Recognition of a Treponema NAD(+) diphosphatase by a minibinder

A site that mixes exposed backbone, nonpolar patches and charges of both signs poses a problem of compensation: each polar group that a binder takes out of water needs a new partner, while the nonpolar surfaces must still fit closely. The NAD(+) diphosphatase from Treponema presents such a site, much of it built from loops, to an 89-residue minibinder. All structures here are computed, and the binding effects estimated from them have not been tested by experiment.

Target sequence: MDYYIFRSKDLLVRKDSHALPDEKTWLALRESKSVCDIFSETPYAYTAALLQDGAVDENYELIPIRSYFAEHDETESARAARAKGMLAWRRTYNFCPSCASPLADDEKLSARNCTNCGAQFFPRIEPCVIVLVTKGDKLLLAKHRTRNQNIHTCIAGFIEIGESAEQAVVREVHEEVGIEIKDLRYVGSQGWPFPDQLMLGFRAEYESGDIRVQESELVEAKWFTRDALPPFPKQGSMGWRLITGVYG

Starting binder: MQLLGERIMKKKSGEKVKVRLLMERRRKNIYRAKYDIYAGVMPENSNKYEHLFKLEARYEKEFDEEFKLDEKSIEKNFEEVKKVVEKLN

The predicted pose of the binder on its target:
């Protein structure tokens, strides 16, 4: 049984090893009422909860879940991502989006059912694309206006209703940076629980046009050479994988 | 939808009703969310709404930032709903 205990986007781990809490620690947190929103999935062998405000046991610390992803393999990271995503979804899916009546947990499925209209809802997964556009040996990276201003990353955006992932790549690049691209290639995907994204990773080659940023979204977008890269996303993200070319 | 709170209020007739404030998260872009507030009015011992309406006020926050509407703001939303409920027959 794994215990995924979060405060916002930070995960509770042991200081000495970054191991998850053991059952003894979990039971102590429950008895002291230090956790809420407790959720277990027996087929997945985990319990998840939110940590109440207050001091953390001296043998434990809260680390960004992104740091956990950087330190663990894809299987372990996916388990933590599921736990975080399920907690986030369950916190916001208590009432039916159609008729506003209460929802109840399904007996068998990872789903919630409306107690009035019978509609069934599954954990939300928001499909997104993220693309590294290249021009020869140069990489197109952008700094987003409403994020950490100290990093550049790949172009990314939601897939809109009715689009294929490839259509979304072309549209997002055109909208945000004003260029045309060719030779799209899917390179992999990643669950990204901030809070419920599925990142579909692509590479593409520059075809034509001059960069013209969508100023409501981007501070800047530029071509960078690999020997002069700006600060970019940390290991464990699709952005890092695209920029470094390391998959797996 | 997320529950913000419940109150008992009186219609124009004096009939007691239960009022539920609900919040729904919507996306604005890949990094930001919008939050809409709804008010549901129902018989005191029922979960079936007689009325469900959207309040004009909206909130906007970065995704994955914990959004908590403070109690003062929740009370302001309830006061707004009270004015509407007091006019119902």
């Amino acid at each position: 049984m794994d215990y995924y205990i979060f405060r916002s986007k930070d995960l509770l781990v042991r200081k000495d090893s970054h191991a998850l809490p053991d059952e003894k620690t979990w039971l102590a947190l429950r008895e002291s009422k230090s956790v809420c929103d407790i959720f277990s999935e027996t087929p997945y062998a985990y319990t998840a909860a939110l940590l109440q405000d207050g001091a953390v046991d001296e043998n434990y610390e809260l680390i960004p879940i992104r740091s956990y992803f950087a330190e663990h393999d894809e299987t372990e990271s996916a388990r933590a991502a599921r736990a975080k995503g399920m907690l986030a979804w369950r916190r916001t899916y208590n009432f039916c989006p159609s008729c506003a009546s209460p929802l109840a947990d399904d007996e068998k499925l990872s789903a919630r059912n409306c107690t009035n209209c019978g509609a069934q809802f599954f954990p939300r997964i928001e499909p997104c694309v993220i693309v590294l556009v290249t021009k020869g040996d140069k990489l197109l990276l952008a700094k987003h206006r409403t994020r950490n201003q100290n990093i550049h990353t790949c172009i990314a955006g939601f897939i809109e209703i009715g689009e294929s992932a490839e259509q979304a790549v072309v549209r997002e690049v055109h909208e945000e940076v004003g260029i045309e691209i060719k030779d799209l290639r899917y390179v992999g995907s990643q669950g990204w629980p901030f809070p419920d994204q599925l990142m579909l990773g692509f590479r593409a080659e520059y075809e034509s046009g001059d960069i013209r940023v969508q100023e409501s979204e981007l501070v800047e977008a530029k071509w960078f050479t690999r020997d002069a890269l700006p600060p970019f996303p940390k290991q464990g993200s699709m952005g890092w994988r695209l920029i470094t070319g390391v998959y797996g | 939808m997320q529950l913000l709170g419940e109150r008992i209020m009186k219609k124009k007739s004096g009939e007691k009703v239960k009022v539920r404030l609900l919040m729904e998260r919507r996306r604005k872009n890949i990094y930001r969310a919008k939050y809409d507030i709804y008010a549901g009015v129902m018989p005191e011992n029922s979960n079936k709404y007689e009325h469900l309406f959207k309040l004009e006020a909206r909130y906007e926050k970065e995704f994955d930032e914990e959004f908590k509407l403070d109690e003062k703001s929740i009370e302001k939303n309830f006061e707004e709903v009270k004015k509407v409920v007091e006019k119902l027959n």

In the starting model, binder M1 pairs its backbone with target T92, N94 and F95, while binder L3, R20 and L22 gather around the F95 ring. Elsewhere, the binder loop carrying I30 and Y31 rests on the target's strands. Each variant is made from, and compared with, the best design so far, called the incumbent. Mutations always refer to the binder.

The first variant, L52F, enlarges a strand residue that only grazes target A100. The calculation is indifferent, and the starting design remains the incumbent. F52 finds no lasting contact with the target, so its extra surface probably goes unused.

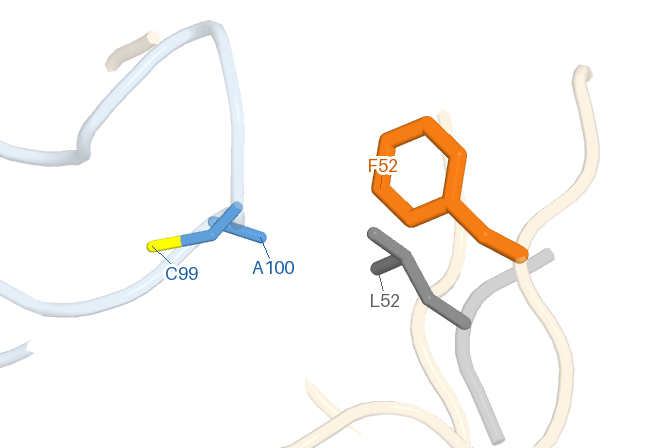
L52F near target C99 and A100, with the old side chain in gray, the new one in orange and target residues in blue. Dashes in these pictures mark polar contacts in a single prediction; the discussion ignores those that don't recur across predictions.

L22K and I30V come together. L22 lies against target F95, while I30 covers target C128, A156, G157 and F158 and makes a backbone hydrogen bond to Q197. The pair is strongly disfavored by the calculation. No reliable pose emerges. A charge beside the phenyl ring and a shorter side chain on the nonpolar patch could each be costly, but their effects cannot be separated.

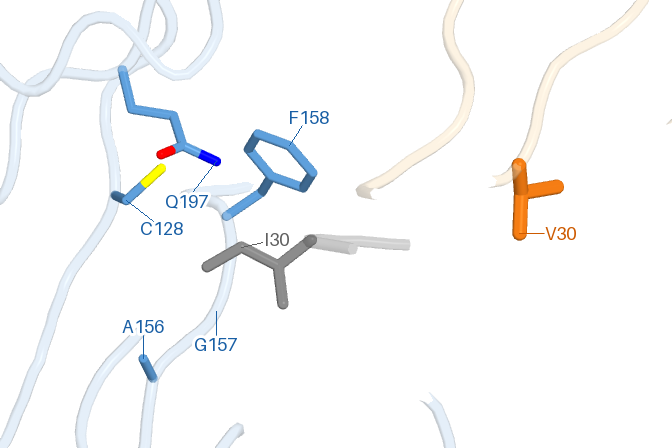
I30V laid onto the earlier design's pose, with target C128, A156, G157, F158 and Q197.

E66Q neutralizes a binder loop residue that forms a salt bridge with target R91. The variant comes out about even and is not retained. The glutamine instead hydrogen-bonds to the backbone of target S8 and touches S8 and L50, which may compensate for the lost ion pair.

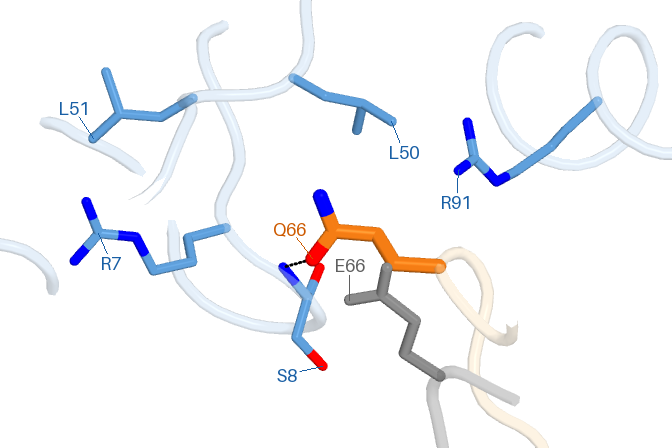
E66Q with target R7, S8, L50, L51 and R91.

Another variant combines M1Y, Y31W and D64V. M1 supplies the backbone pairing, Y31 leans on target H144 and R147 and hydrogen-bonds to the latter, and D64 touches target K9 and F194. The calculation disfavors the combination. The binder's placement becomes uncertain, so the contacts cannot show which mutation is responsible.

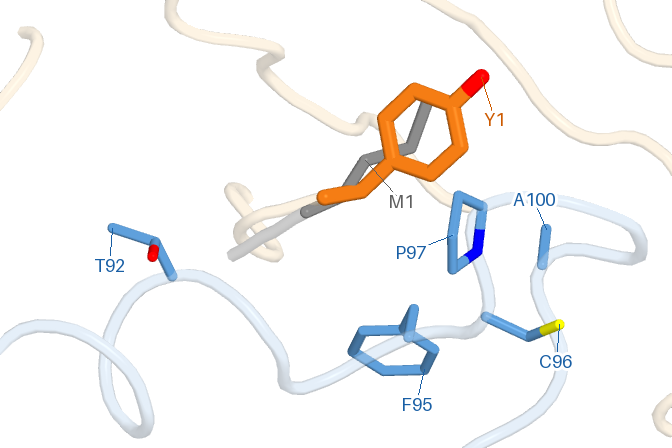
M1Y with target T92, F95, C96, P97 and A100.

L22Y, I30L and D64N alter the residues facing target F95, the C128 patch, and K9 and F194, respectively. This variant is disfavored. It has no dependable pose to inspect. Leucine keeps the nonpolar character of isoleucine but branches differently, so shape may matter at position 30, although either companion mutation could explain the loss.

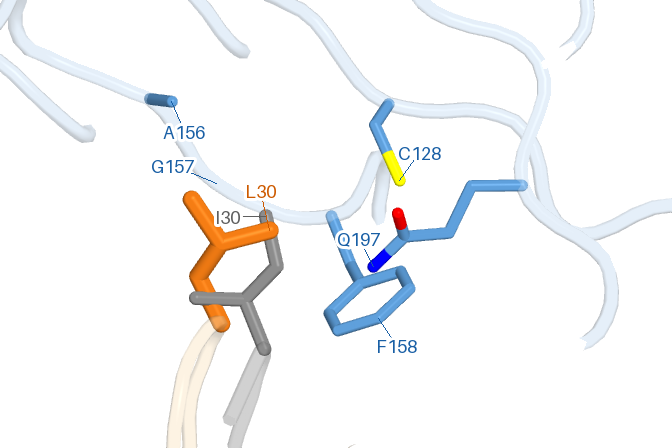
I30L with target C128, A156, G157, F158 and Q197.

R20A, on its own, truncates a strand side chain that lies against target F95. It is disfavored by the calculation, and the binder no longer has a well-defined position. Arginine offers a hydrocarbon stem and a flat cationic head, both suited to an aromatic neighbor, and alanine probably leaves the ring too exposed.

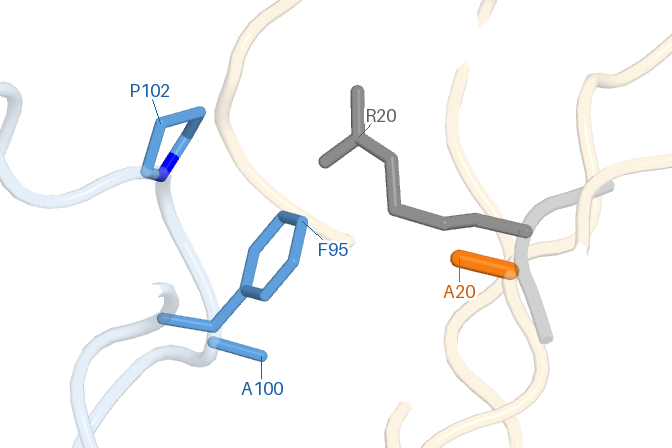
R20A with target F95, A100 and P102.

R25P is paired with F63V. R25 touches target P195 and forms a salt bridge with D196, but sits near the like charge of R124; F63 contacts target F158 and P195. The calculation favors this variant, which becomes the incumbent. P25 now meets target T92 and V63 meets target F194, while binder N29 loses its hydrogen bond to target E217. Relief of charge repulsion or a better fit of the smaller loop residue could account for the gain.

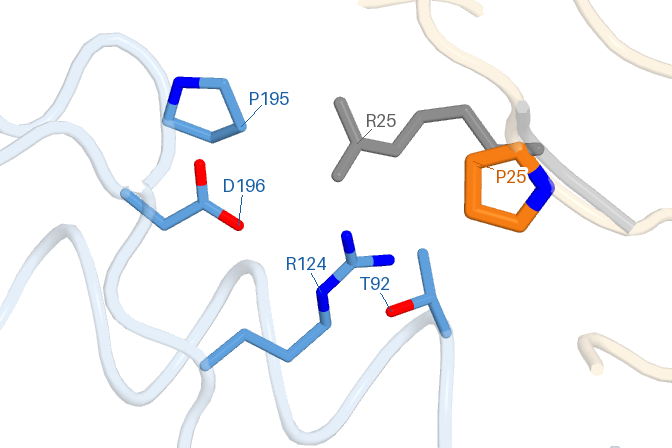
R25P with target T92, R124, P195 and D196.

On this background come M1S, Y31D and Y49F. Besides pairing its backbone, M1 here touches target F95, P97 and A100. Y31 rests on target H144 and R147, and Y49 touches target A100 and hydrogen-bonds to its backbone. The variant is strongly disfavored and cannot be placed with confidence. Losing nonpolar surface at positions 1 and 31, along with the hydroxyl at 49, may weaken separate parts of the modeled interface at once.

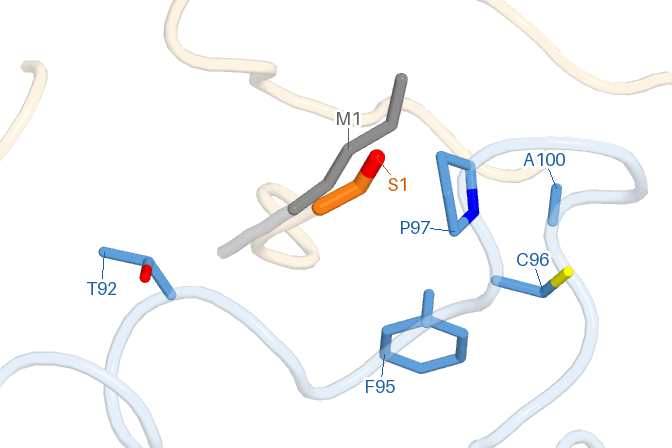
M1S with target T92, F95, C96, P97 and A100.

K28G removes a side chain in the binder's second strand that has no persistent contact with the target. The mutation is favored and carried forward. G28 only brushes target F158, so contacts hardly explain the result. Glycine's backbone freedom may help the nearby loop settle.

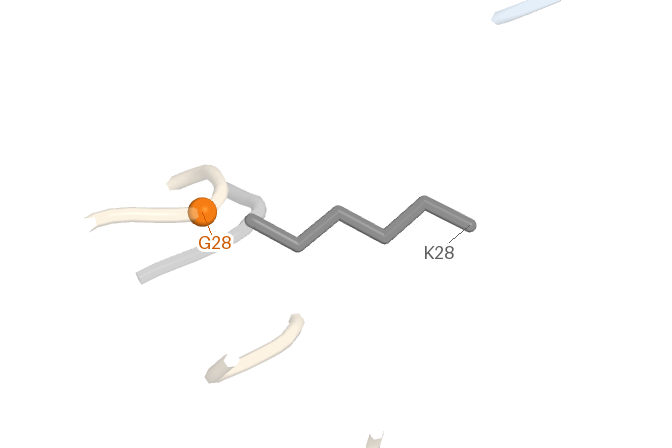
K28G, with no target residue close enough to be drawn.

M1W, Y49V and L52K change residues that all touch target A100, with M1 also lying against F95 and P97 and Y49 bonding to the A100 backbone. The calculation strongly disfavors the set. W1 keeps the backbone pairing but packs only against target P97, V49 touches target C99 and A100, and K52 hydrogen-bonds to the backbone of target P97 and S98. Binder R20, L22 and P25 also gain contacts. Poorer packing at position 1 or the cost of desolvating lysine may outweigh these additions.

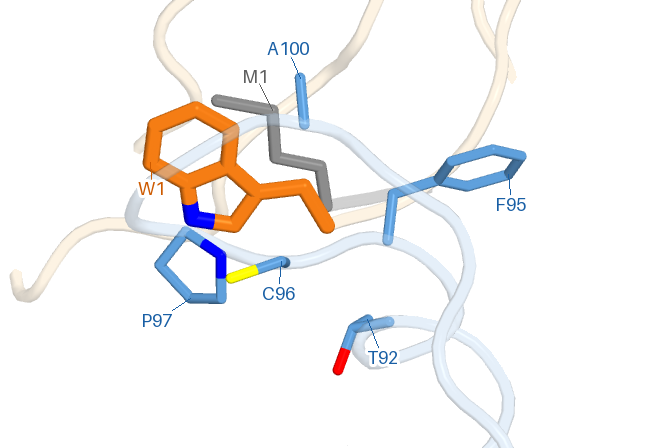
M1W with target T92, F95, C96, P97 and A100.

Y49A alone removes the phenol group that touches target A100 and bonds to its backbone. This variant is favored and becomes the incumbent. A49 makes a backbone-to-backbone hydrogen bond with target C99. Binder Q2 pairs with target T92, and binder R20 and L22 reach target A100, although M1 and L52 leave that residue and P25 leaves T92. A small side chain apparently lets the two main chains approach each other.

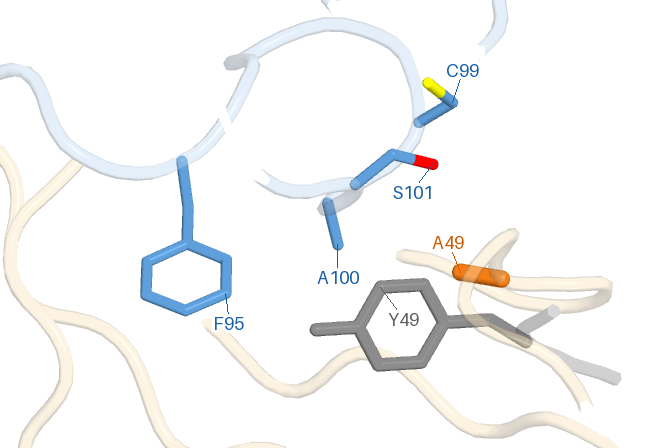
Y49A with target F95, C99, A100 and S101.

P25R restores the starting arginine, together with R32V and E62P. P25 by now only skims target R124, R32 lies against target T146, and E62 touches and hydrogen-bonds to target N148. The calculation favors the combination, and all three mutations are kept. R25 regains target P195 and the D196 salt bridge, and it packs against R124 with a backbone hydrogen bond despite their like charges. V32 holds target T146, P62 makes no lasting contact, and binder M1 gives up its bond to target T92 and its packing on F95. Since favored variants have both removed and restored R25, its value may depend on context, or the accompanying mutations may supply the gains.

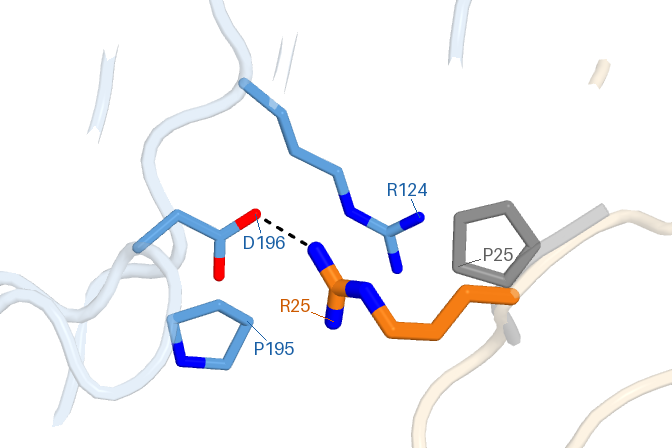
P25R with target R124, P195 and D196.

N29S and I30Y change adjacent residues. In the incumbent, N29 again hydrogen-bonds to target E217, and I30 occupies the C128 patch. The pair is disfavored. S29 scarcely reaches E217, while Y30 keeps the patch and adds target M199 but loses the backbone bond to Q197. Binder R25 also loses its salt bridge. The larger ring may displace the loop, though the shortened residue 29 could contribute.

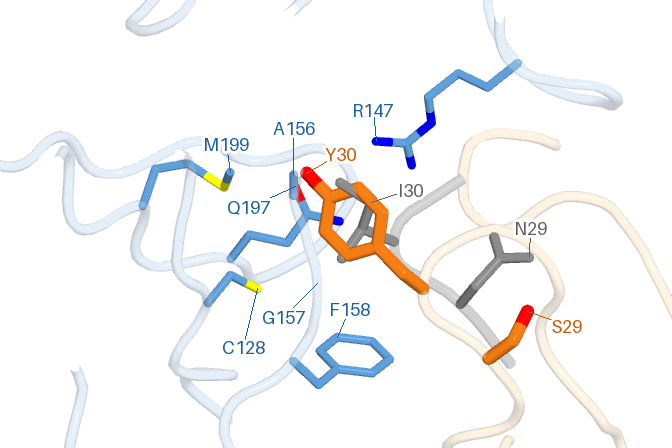
I30Y and N29S with target C128, R147, A156, G157, F158, Q197 and M199.

R27I replaces a strand arginine that lies against target E126 and F158, forms a salt bridge with E126 and hydrogen-bonds to the backbone of I159. The calculation disfavors the mutation. Isoleucine still touches E126 and F158 but makes neither polar interaction, and binder I30 exchanges target F158 for M199. Nonpolar contact alone seems a poor substitute beside a carboxylate that needs a partner.

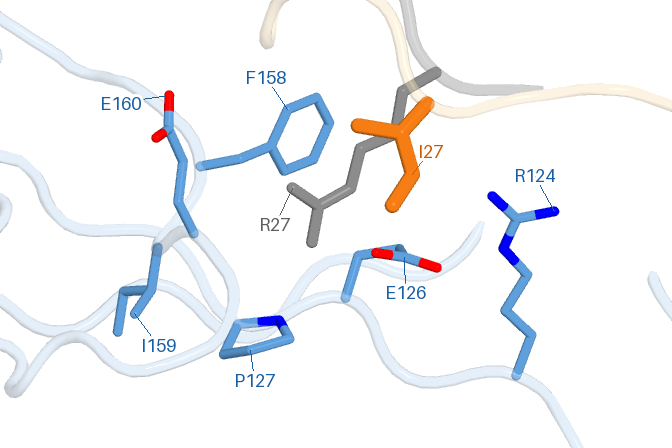
R27I with target R124, E126, P127, F158, I159 and E160.

R20L is combined with R26Y. R20 now both touches target F95 and bonds to the backbone of A100, whereas R26 makes only glancing contact with target R124. The variant is disfavored. L20 preserves the F95 contact without the hydrogen bond, and Y26 stays peripheral. The lost bond is a plausible cause, consistent with R20A, although R26Y is not tested separately.

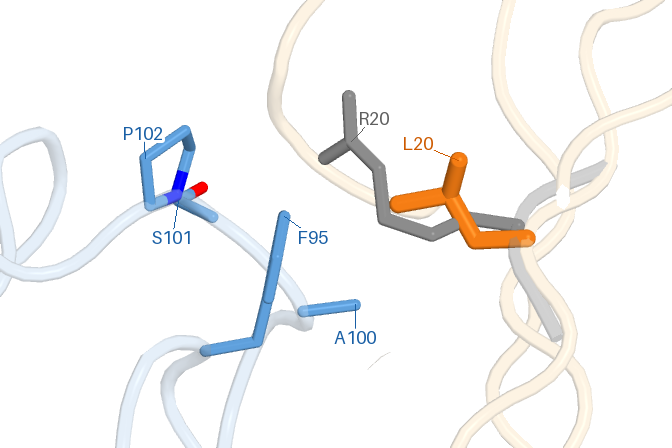
R20L with target F95, A100, S101 and P102.

Q2E, Y31H and E71K are made together. Q2 touches and pairs its backbone with target T92, Y31 rests on target H144 and R147, and E71, in the binder's helix, has no regular target partner. The calculation disfavors them as a group. E2 keeps only the backbone bond, H31 retains both neighbors and hydrogen-bonds to H144, and K71 remains unengaged. Binder D64 gains a salt bridge with target K9, but binder R25 and V32 lose packing on target R124 and T146. The new polar contacts may not repay the lost packing.

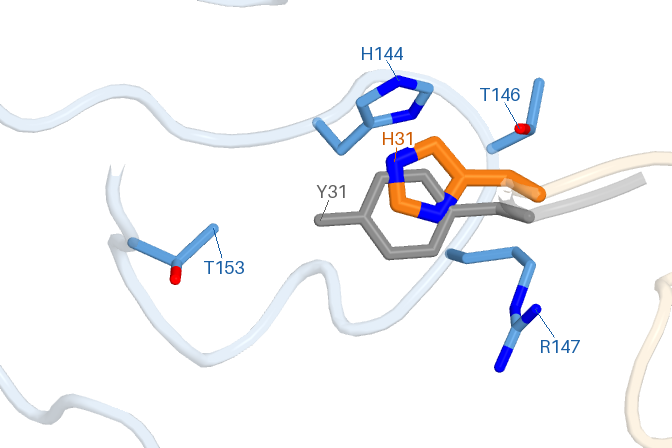
Y31H with target H144, T146, R147 and T153.

R20E, R27A and E66Y alter three charged residues: R20 at target F95 and A100, R27 at target E126, F158 and I159, and E66 opposite target R91. The variant is strongly disfavored by the calculation. E20 retains only F95, A27 retains only F158, and Y66 offers R91 a hydrogen bond in place of a salt bridge. The bridge from binder R25 to target D196 also disappears. A broad loss of charge pairing is the likely reason.

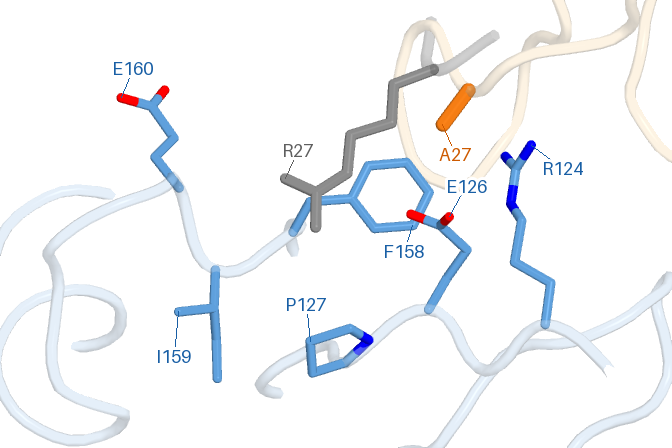
R27A with target R124, E126, P127, F158, I159 and E160.

The best design overall is the incumbent established by P25R, R32V and E62P. It differs from the start by K28G, R32V, Y49A, E62P and F63V, is strongly favored over it, and has a confidently predicted interface.

Final binder: MQLLGERIMKKKSGEKVKVRLLMERRRGNIYVAKYDIYAGVMPENSNKAEHLFKLEARYEKPVDEEFKLDEKSIEKNFEEVKKVVEKLN

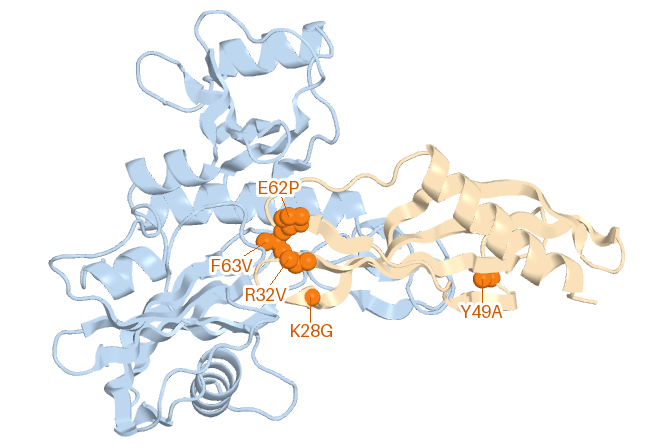
The final complex, with the target in pale blue, the binder in pale orange and side chains that differ from the start as orange spheres.

Against this target, the predictions favor a binder that meets exposed backbone with backbone. Binder M1 and Q2 pair with target T92, N94 and F95, and a small residue at position 49 appears to allow similar pairing with target C99. Binder L3, L22 and R20 surround target F95, with the arginine also bonding to target A100. On the target's strands, the favored arrangement has binder I30 on the C128 to F158 patch and Y31 against H144 and R147, though alternatives at these positions appear only alongside other mutations. Glycine suits nearby position 28, and valines at 32 and 63 are accommodated. Binder R27, R25 and E66 complement target E126, D196 and R91, with the clearest support for R27 and tolerance for glutamine at 66. The predictions argue against replacing R20 or R27 with nonpolar side chains and, less directly, against a charge at 22, reshaping residues 1, 30 and 31, or trading close packing for additional polar contacts.